Scientist: The target is the bacterial flagellar protein FliT: MNEKFQELKEIYQSIYNNTSEISSLIEKGVIDDIQNILDQRGVLIKKTQEITINISFSEDEKKEINNLIAKIKSIEDDNQEKMEKRKDFIKKELSKLNINQKAITAYKYEKDSDPRLIDSKE

The starting design is a 75-residue minibinder: MEKPLKDMTVEELEAEIEKKKKEAEKKAKENGDQAEIIFAQYLLIKIDVLAYIALKEIKMIKTGELDPDGNPVNQ

Modelled complex:
């Protein structure tokens, strides 16, 4: 049994739990608490990098690791979608307050007056 | 000296993803039988960076323009 593999699995389970907690915080609208969970998760992710340096895992061990990471990714993809929808909602509300309208108007005048600004990269 | 992800701009965070991708590609070439794990680790790093981008963007929208009560934030 690979002791580093068992340690790594435990860390992935902790990352999974943190990612699920982020999902819960998004659903509750408690955005301000997410930063702390990201910081905790970042420490764990760095630890997984350190553990995997110069270690050869068996095919079965690699399959288990990939399955755990796929589960984490699935939750994170959903988290990203929820955050994007929230961001879009806020942008639409600001547009109603005429703030984005001023930006759109300024952009239109710039585009019509100076075609070179159209080619600038973003 | 590496800057903490929380202090990076969105552009810097996007560059970090590309940097880590190239590092993973190099390691996978050097250790092909572990390439799956190397790219799985890269995926975790990408997930982490994307989460910081999402959080940073939503905080900038909320705090830069309106407070929770819908009033402009005084700078």
């Amino acid at each position: 049994m690979n002791e580093k593999f068992q340690e790594l699995k435990e860390i992935y389970q902790s990352i999974y739990n943190n990612t699920s907690e982020i999902s819960s915080l998004i659903e509750k609208g408690v955005i301000d608490d997410i930063q702390n969970i990201l910081d905790q998760r970042g420490v764990l992710i760095k630890k997984t990098q350190e553990i995997t340096i110069n270690i050869s895992f068996s095919e079965d061990e690699k399959k288990e690791i990939n399955n755990l990471i796929a589960k984490i990714k699935s939750i994170e993809d959903d988290n990203q979608e929820k955050m994007e929808k929230r961001k879009d909602f806020i942008k639409k509300e600001l547009s109603k307050l005429n703030i984005n309208q001023k930006a759109i108007t300024a952009y239109k005048y710039e585009k019509d007056s100076d075609p070179r600004l159209i080619d600038s990269k973003e | 000296m590496e800057k903490p992800l929380k202090d990076m701009t969105v552009e810097e965070l996007e560059a970090e993803i590309e940097k880590k991708k190239k590092e993973a590609e190099k390691k996978a070439k050097e250790n092909g039988d572990q390439a799956e794990i190397i790219f799985a680790q890269y995926l975790l790093i990408k997930i982490d960076v994307l989460a910081y981008i999402a959080l940073k963007e939503i905080k900038m929208i909320k705090t830069g323009e309106l407070d929770p009560d819908g009033n402009p934030v005084n700078q």

All structures and binding outcomes here are predictions, with no experiment behind them.

If the starting design, our baseline, acquires E36K, which way is binding predicted to move?

Colleague: Probably nowhere. Binder E36, in helix 2, sits near the like charge of target E59. Lysine removes that pairing but only grazes target N66. Elsewhere, binder A40 gains contact with target I69, while binder Q34 loses its hydrogen bond to the backbone of target F57. Any relief from repulsion may be small or offset, and E36 stays.

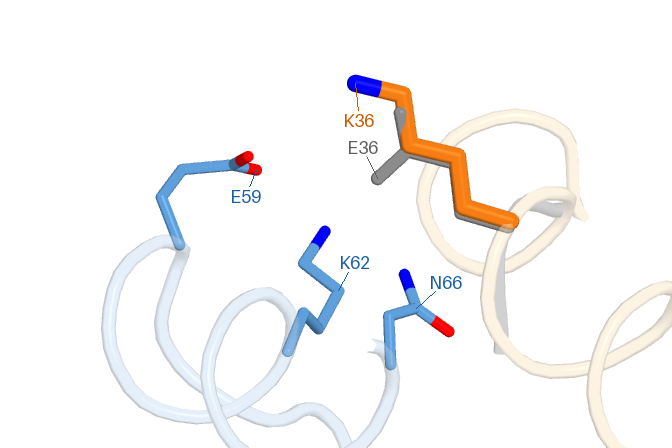
E36K beside target E59, K62 and N66, with the old side chain gray, the new one orange and target residues blue. Throughout, dashed lines are the polar contacts of just the one model drawn; the text follows the consensus of the predictions, so the two can differ.

Scientist: Would swapping the baseline for the Q34W candidate improve predicted binding?

Colleague: No, it is a setback. Binder Q34, in a loop, rests against target S56 and hydrogen-bonds to the backbone of F57. Tryptophan spreads across target I55, S56, F57 and K62 but loses that bond. The wider contact may not repay the lost bond and the cost of fitting a bulky ring. We keep Q34.

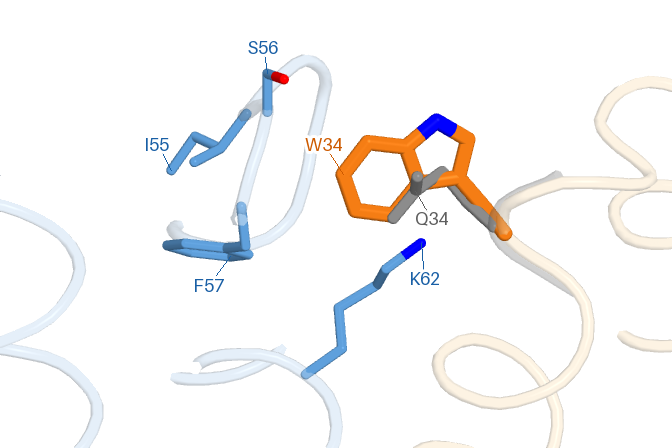
Q34W with target I55, S56, F57 and K62.

Scientist: Summarise the predicted binding consequence of L44M.

Colleague: Essentially unaltered binding. Binder L44, in helix 2, already lies against target Y12, I69 and I72. The longer, more flexible methionine keeps those partners and reaches target I15 and I45, while binder D48 loses its salt bridge to target R41. Either hydrophobic side chain seems to suit this patch, and the baseline keeps leucine.

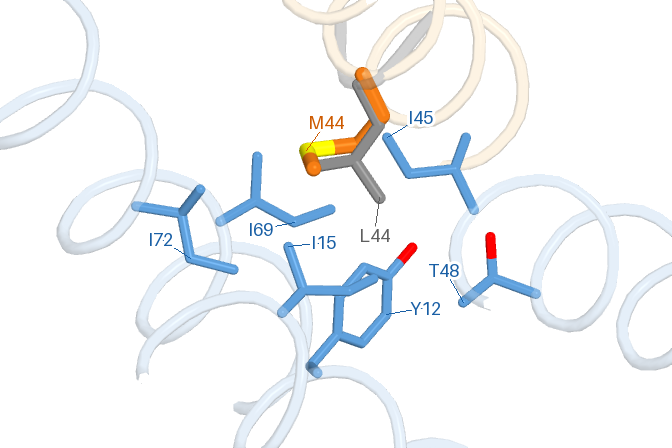
L44M among target Y12, I15, I45, I69 and I72.

Scientist: True or false: D48W is expected to weaken binding.

Colleague: True, the computed binding is weaker. Binder D48, in helix 2, forms a salt bridge with target R41 and touches target I45. Tryptophan gives up the charge pair, lies over target R41, G42 and I45, and hydrogen-bonds to the backbone of L38. Binder Q41 and I47 also lose packing against target T48 and K73, respectively, which suggests that the large ring disturbs how the helix sits. The replacement is dropped.

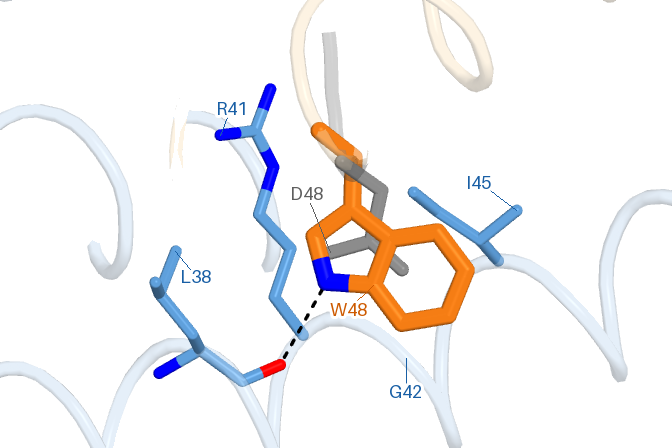
D48W with target L38, R41, G42 and I45.

Scientist: Suppose the baseline acquires I47A. Where does modelled binding go?

Colleague: Upward, most likely. Binder I47, in helix 2, contacts target K73 and E76, and alanine keeps only E76. Elsewhere, binder A40 meets target I69, binder Q41 meets target Q49, and binder E36 is no longer close to target E59. Binder Q34 shifts its hydrogen bond from the backbone of target F57 to that of I55. Trimming a branched hydrophobic group beside charged residues may let the helix settle better. This candidate becomes the baseline.

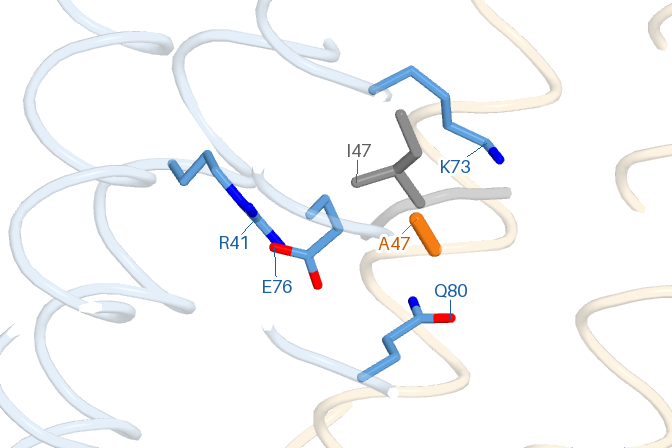
I47A with target R41, K73, E76 and Q80.

Scientist: Would adding P68N give us a better predicted binder?

Colleague: No, it is a lateral change. Binder P68 is in a loop that just brushes target K91, S95 and N98, and asparagine has no lasting contact with the target. There seems to be little at stake at this edge, so the baseline stands.

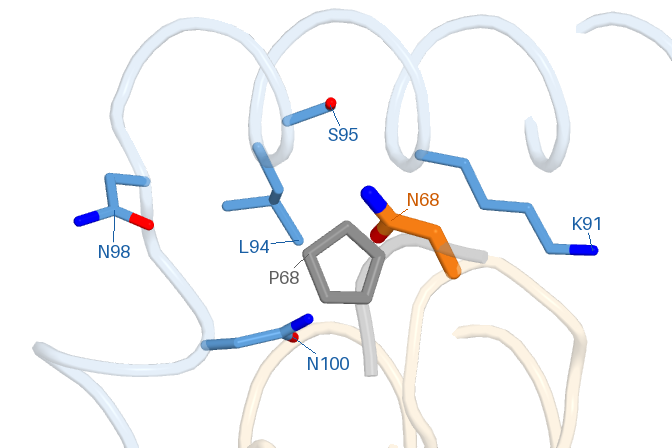
P68N with target K91, L94, S95 and N98.

Scientist: Sum up what Y52E is expected to do to binding.

Colleague: It leaves it about the same. Binder Y52, in helix 2, leans on target L38 and hydrogen-bonds to the side chain and backbone of D39. Glutamate instead bonds to target Q35 and puts a negative charge near D39. Binder K6 gains a salt bridge with that same aspartate, which may help offset the losses. Tyrosine stays.

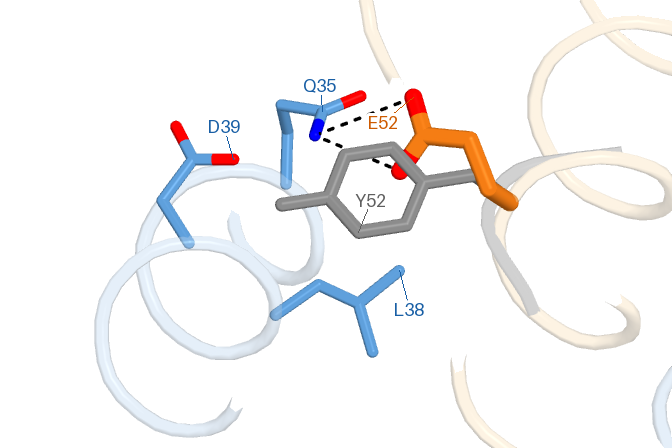
Y52E beside target Q35, L38 and D39.

Scientist: True or false: A51P makes the predicted binding weaker.

Colleague: True. Alanine and proline both contact target L38, so that contact does not explain it. But binder position 51 lies within helix 2, where proline lacks the backbone hydrogen needed for helical bonding. Distortion is a plausible cause, and would fit the lost contacts of binder Q41, L44 and I45 with target Q49, K73 and I45, respectively. We keep alanine.

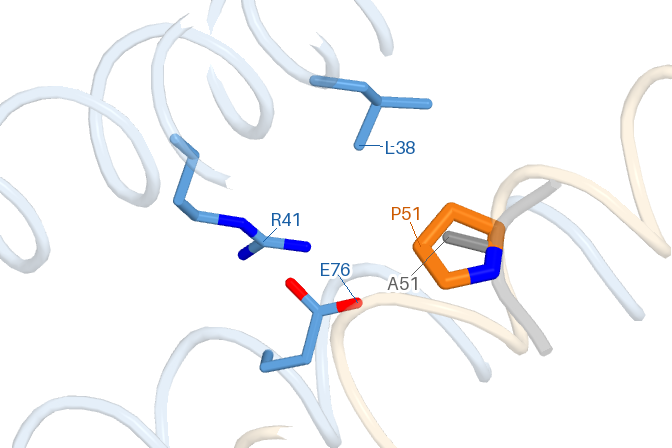
A51P with target L38, R41 and E76.

Scientist: If the baseline takes on K27Q, which direction does computed binding move?

Colleague: It probably stays flat. Binder K27 is in helix 1 and only skims target Q49 and I53. Glutamine makes no consistent contact, so the positive charge appears to contribute little across the interface. The replacement is not carried forward.

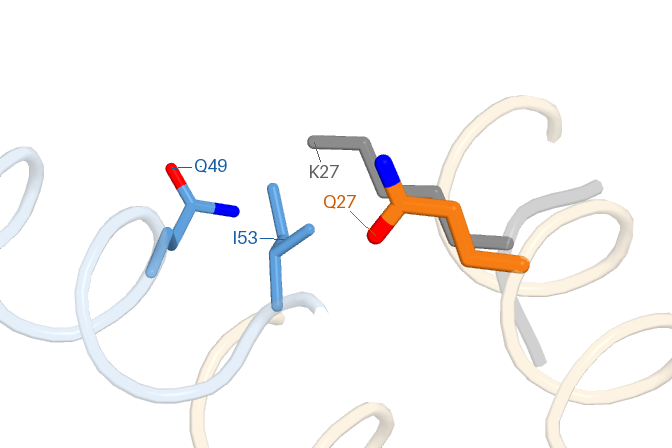
K27Q with target Q49 and I53.

Scientist: Is the A40V candidate predicted to improve on the baseline?

Colleague: No, it is a step back. Binder A40, in helix 2, sits against target I69. Valine does too, without adding a partner, while binder L44 loses target K73 and binder I45 loses target Q49. Valine branches close to the backbone and favors helices less than alanine, so it may fit this close approach poorly. A40 remains.

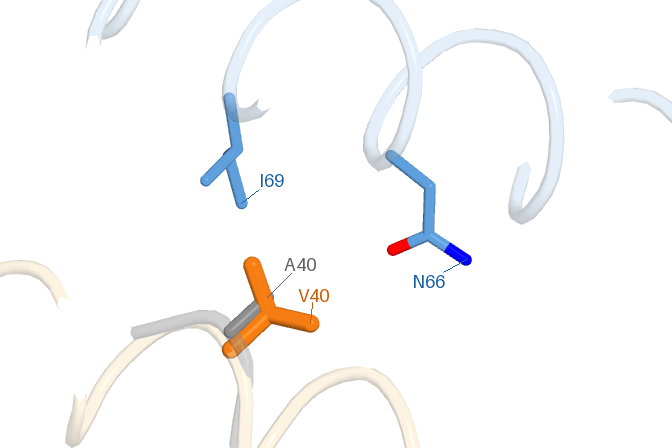
A40V beside target N66 and I69.

Scientist: What is the modelled consequence of D48H, in brief?

Colleague: Enhanced binding. In helix 2, binder D48 has its salt bridge to target R41 and its contact with target I45. Histidine holds R41 through a hydrogen bond and fits against target L38, R41, G42 and I45. Binder E36 also gains a hydrogen bond to target N66, and binder A47 reaches target K73.

Tryptophan covers similar ground yet fares worse, so a ring alone is not enough. The likely advantage is a compact ring that adds packing while keeping a polar link to the arginine. D48H joins I47A in the baseline.

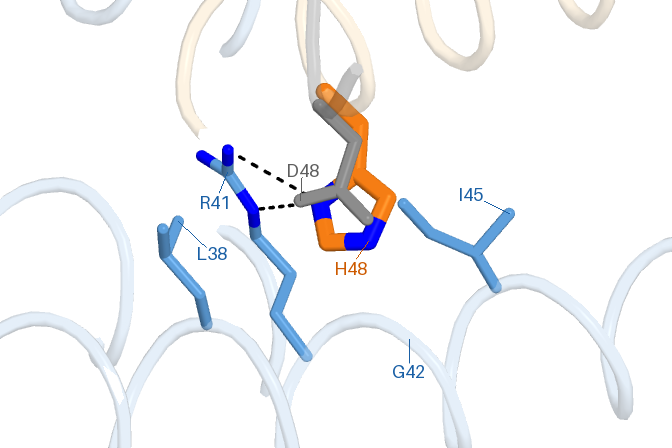
D48H with target L38, R41, G42 and I45.

Scientist: True or false: A51K weakens binding in the predictions.

Colleague: False, it barely shifts. Binder A51 touches target L38 from helix 2. Lysine keeps that contact and extends to target E76, N79, Q80 and M83, with a salt bridge to E76 and a hydrogen bond to Q80. However, binder I58 loses target M83 and binder Q34 loses packing against target S56. Those losses, plus the cost of confining a flexible, charged chain, may cancel the gain. Alanine stays.

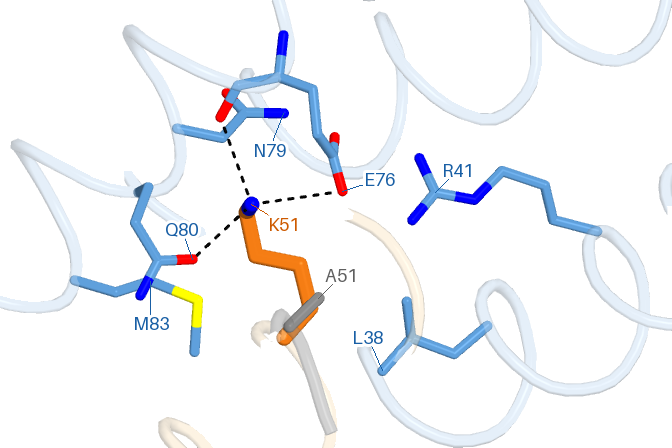
A51K among target L38, E76, N79, Q80 and M83.

Scientist: With D69G added, which way would we expect binding to go?

Colleague: Most likely neither way. Binder D69 is a loop residue with no stable target partner, and glycine comes only fleetingly against target K91. Removing the charge and loosening the backbone seem to matter little here, and the baseline is unchanged.

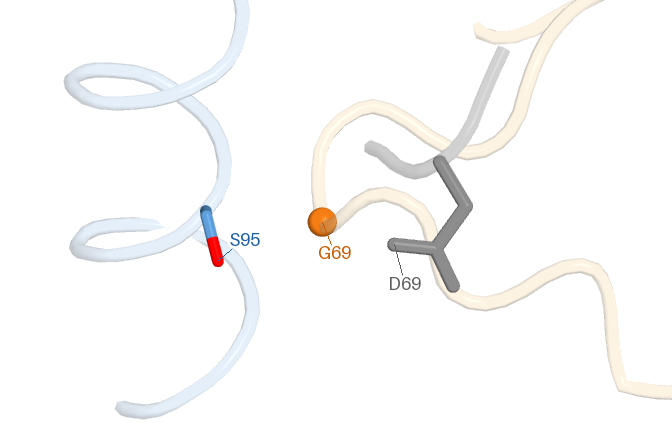
D69G near target S95, with the old binder laid onto the new pose.

Scientist: Would trading the baseline for the I37L candidate improve computed binding?

Colleague: No, it is a sideways move. Binder I37, in helix 2, nestles against target F57, K62 and I65. Leucine keeps F57 and I65 but not K62. Binder E36 also lets go of target N66, while binder L44 gains target Y12. Covering the hydrophobic pair may be what counts, and either isomer does that. We keep I37.

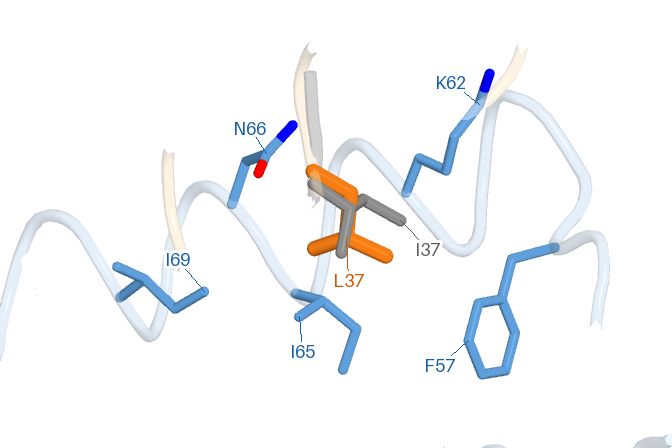
I37L with target F57, K62, I65 and N66.

Scientist: Summarise the expected effect of L43F.

Colleague: Binding is predicted to hold level. Binder L43, in helix 2, lies along target K73, whereas phenylalanine makes only glancing contact with it. The ring finds no new partner, and the looser contact has no evident cost, suggesting a peripheral position. Leucine stays.

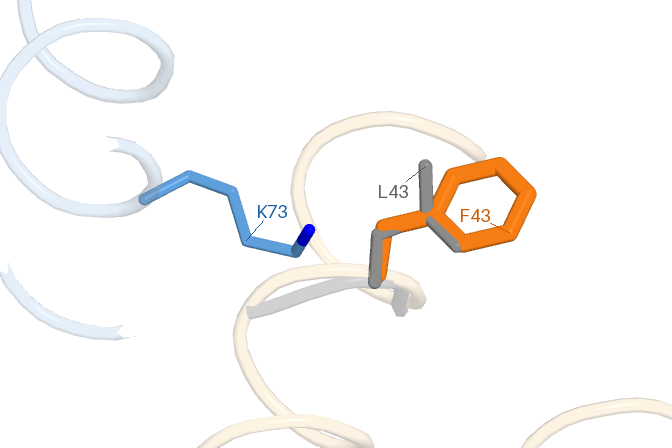
L43F beside target K73.

Scientist: True or false: L50Y lowers the modelled affinity.

Colleague: False, it hardly moves. At this helix 2 position of the binder, both leucine and tyrosine scarcely reach target Q80, and the added hydroxyl finds no hydrogen bond to the target. Binder I58 picks up target R86, with no clear benefit. The baseline keeps L50.

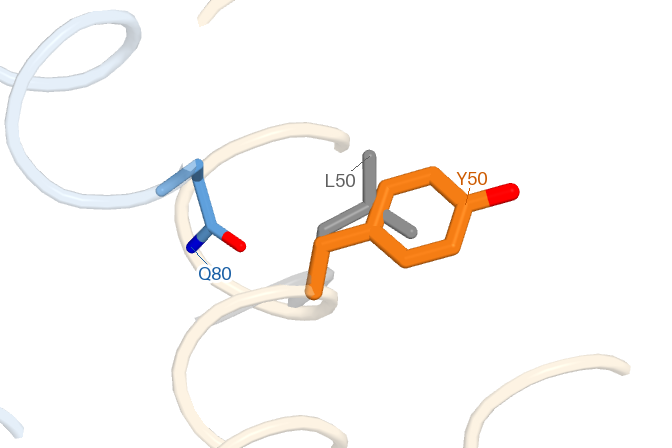
L50Y beside target Q80.

Scientist: If the baseline acquires I58Y, where does predicted binding head?

Colleague: Probably nowhere. Binder I58, in helix 2, contacts target M83 and K87. Tyrosine adds target I31, R86 and I90, but binder A54 loses target M83 and binder K6 loses target Q35. The larger side chain may redistribute packing more than it improves it, so I58 stays.

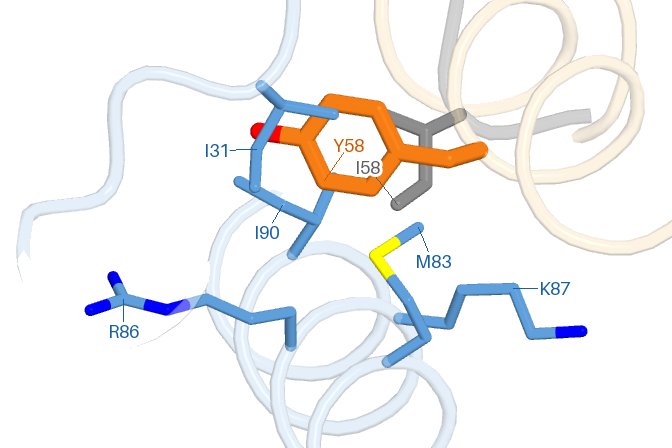
I58Y among target I31, M83, R86, K87 and I90.

Scientist: Would the K6A candidate be expected to bind better than the baseline?

Colleague: No, about equally. Binder K6, in a loop, touches target Q35, and alanine preserves that contact. The long chain and its charge appear dispensable in this baseline, but removing them brings no advantage, and the replacement is not kept.

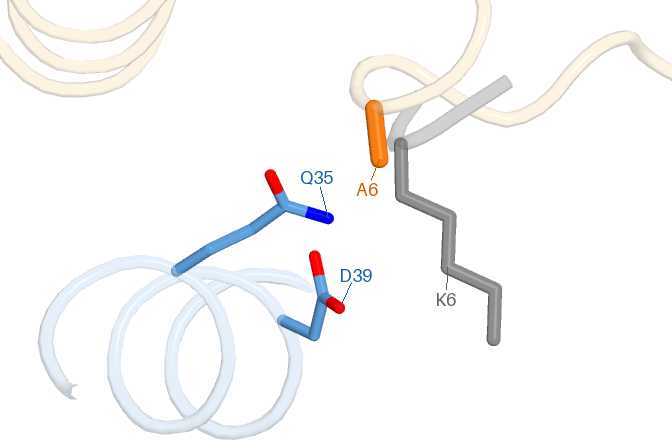
K6A with target Q35 and D39.

Scientist: Which design comes out best overall?

Colleague: The one carrying I47A and D48H: MEKPLKDMTVEELEAEIEKKKKEAEKKAKENGDQAEIIFAQYLLIKAHVLAYIALKEIKMIKTGELDPDGNPVNQ

Its predicted binding is far better than that of the starting design, and its interface is modelled with confidence.

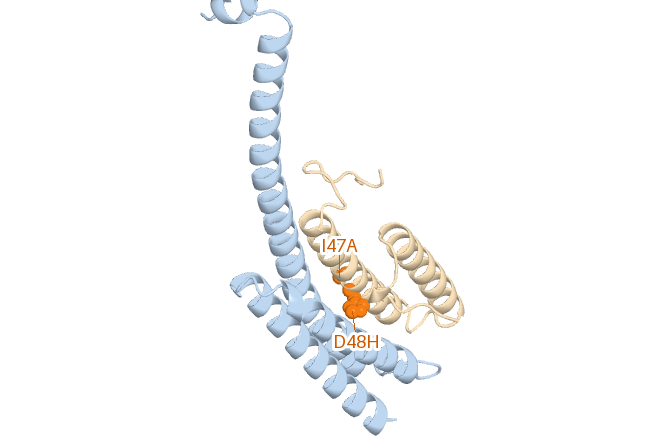
The whole final complex, with the target pale blue, the binder pale orange and the side chains changed by I47A and D48H as orange spheres.

Scientist: What does FliT want from a binder?

Colleague: The predictions favor a long helix with hydrophobic side chains laid along the target's helices. Binder I37 covers target F57 and I65, binder L44 meets target I72, and binder A54, L55 and I58 gather around target M83, with binder I61 reaching target I90. Leucine at 37, methionine at 44 and tyrosine at 58 serve about equally well.

Polar links accompany that packing: binder Q34 to the backbone of target F57, binder Q41 to target Y12, binder Y52 to target D39, and binder E57 to target K87. Position 52 also tolerates glutamate. No candidate varies binder 41, 54, 55, 57 or 61, so their roles rest on modelled contacts alone.

The clearest preferences concern size. The predictions favor alanine over a branched side chain at binder 40, facing target I69, and at binder 47, near target K73 and E76. At binder 48 they favor histidine, a modest polar ring that packs by target L38, G42 and I45 while bonding to R41. They disfavor tryptophan at binder 34 or 48 and proline within the helix at 51, and are indifferent to the replacements tried at the fringes. Extra contact alone does not reliably help: the favored side chains seem to be those that fit their own site while leaving the rest of the helix well seated.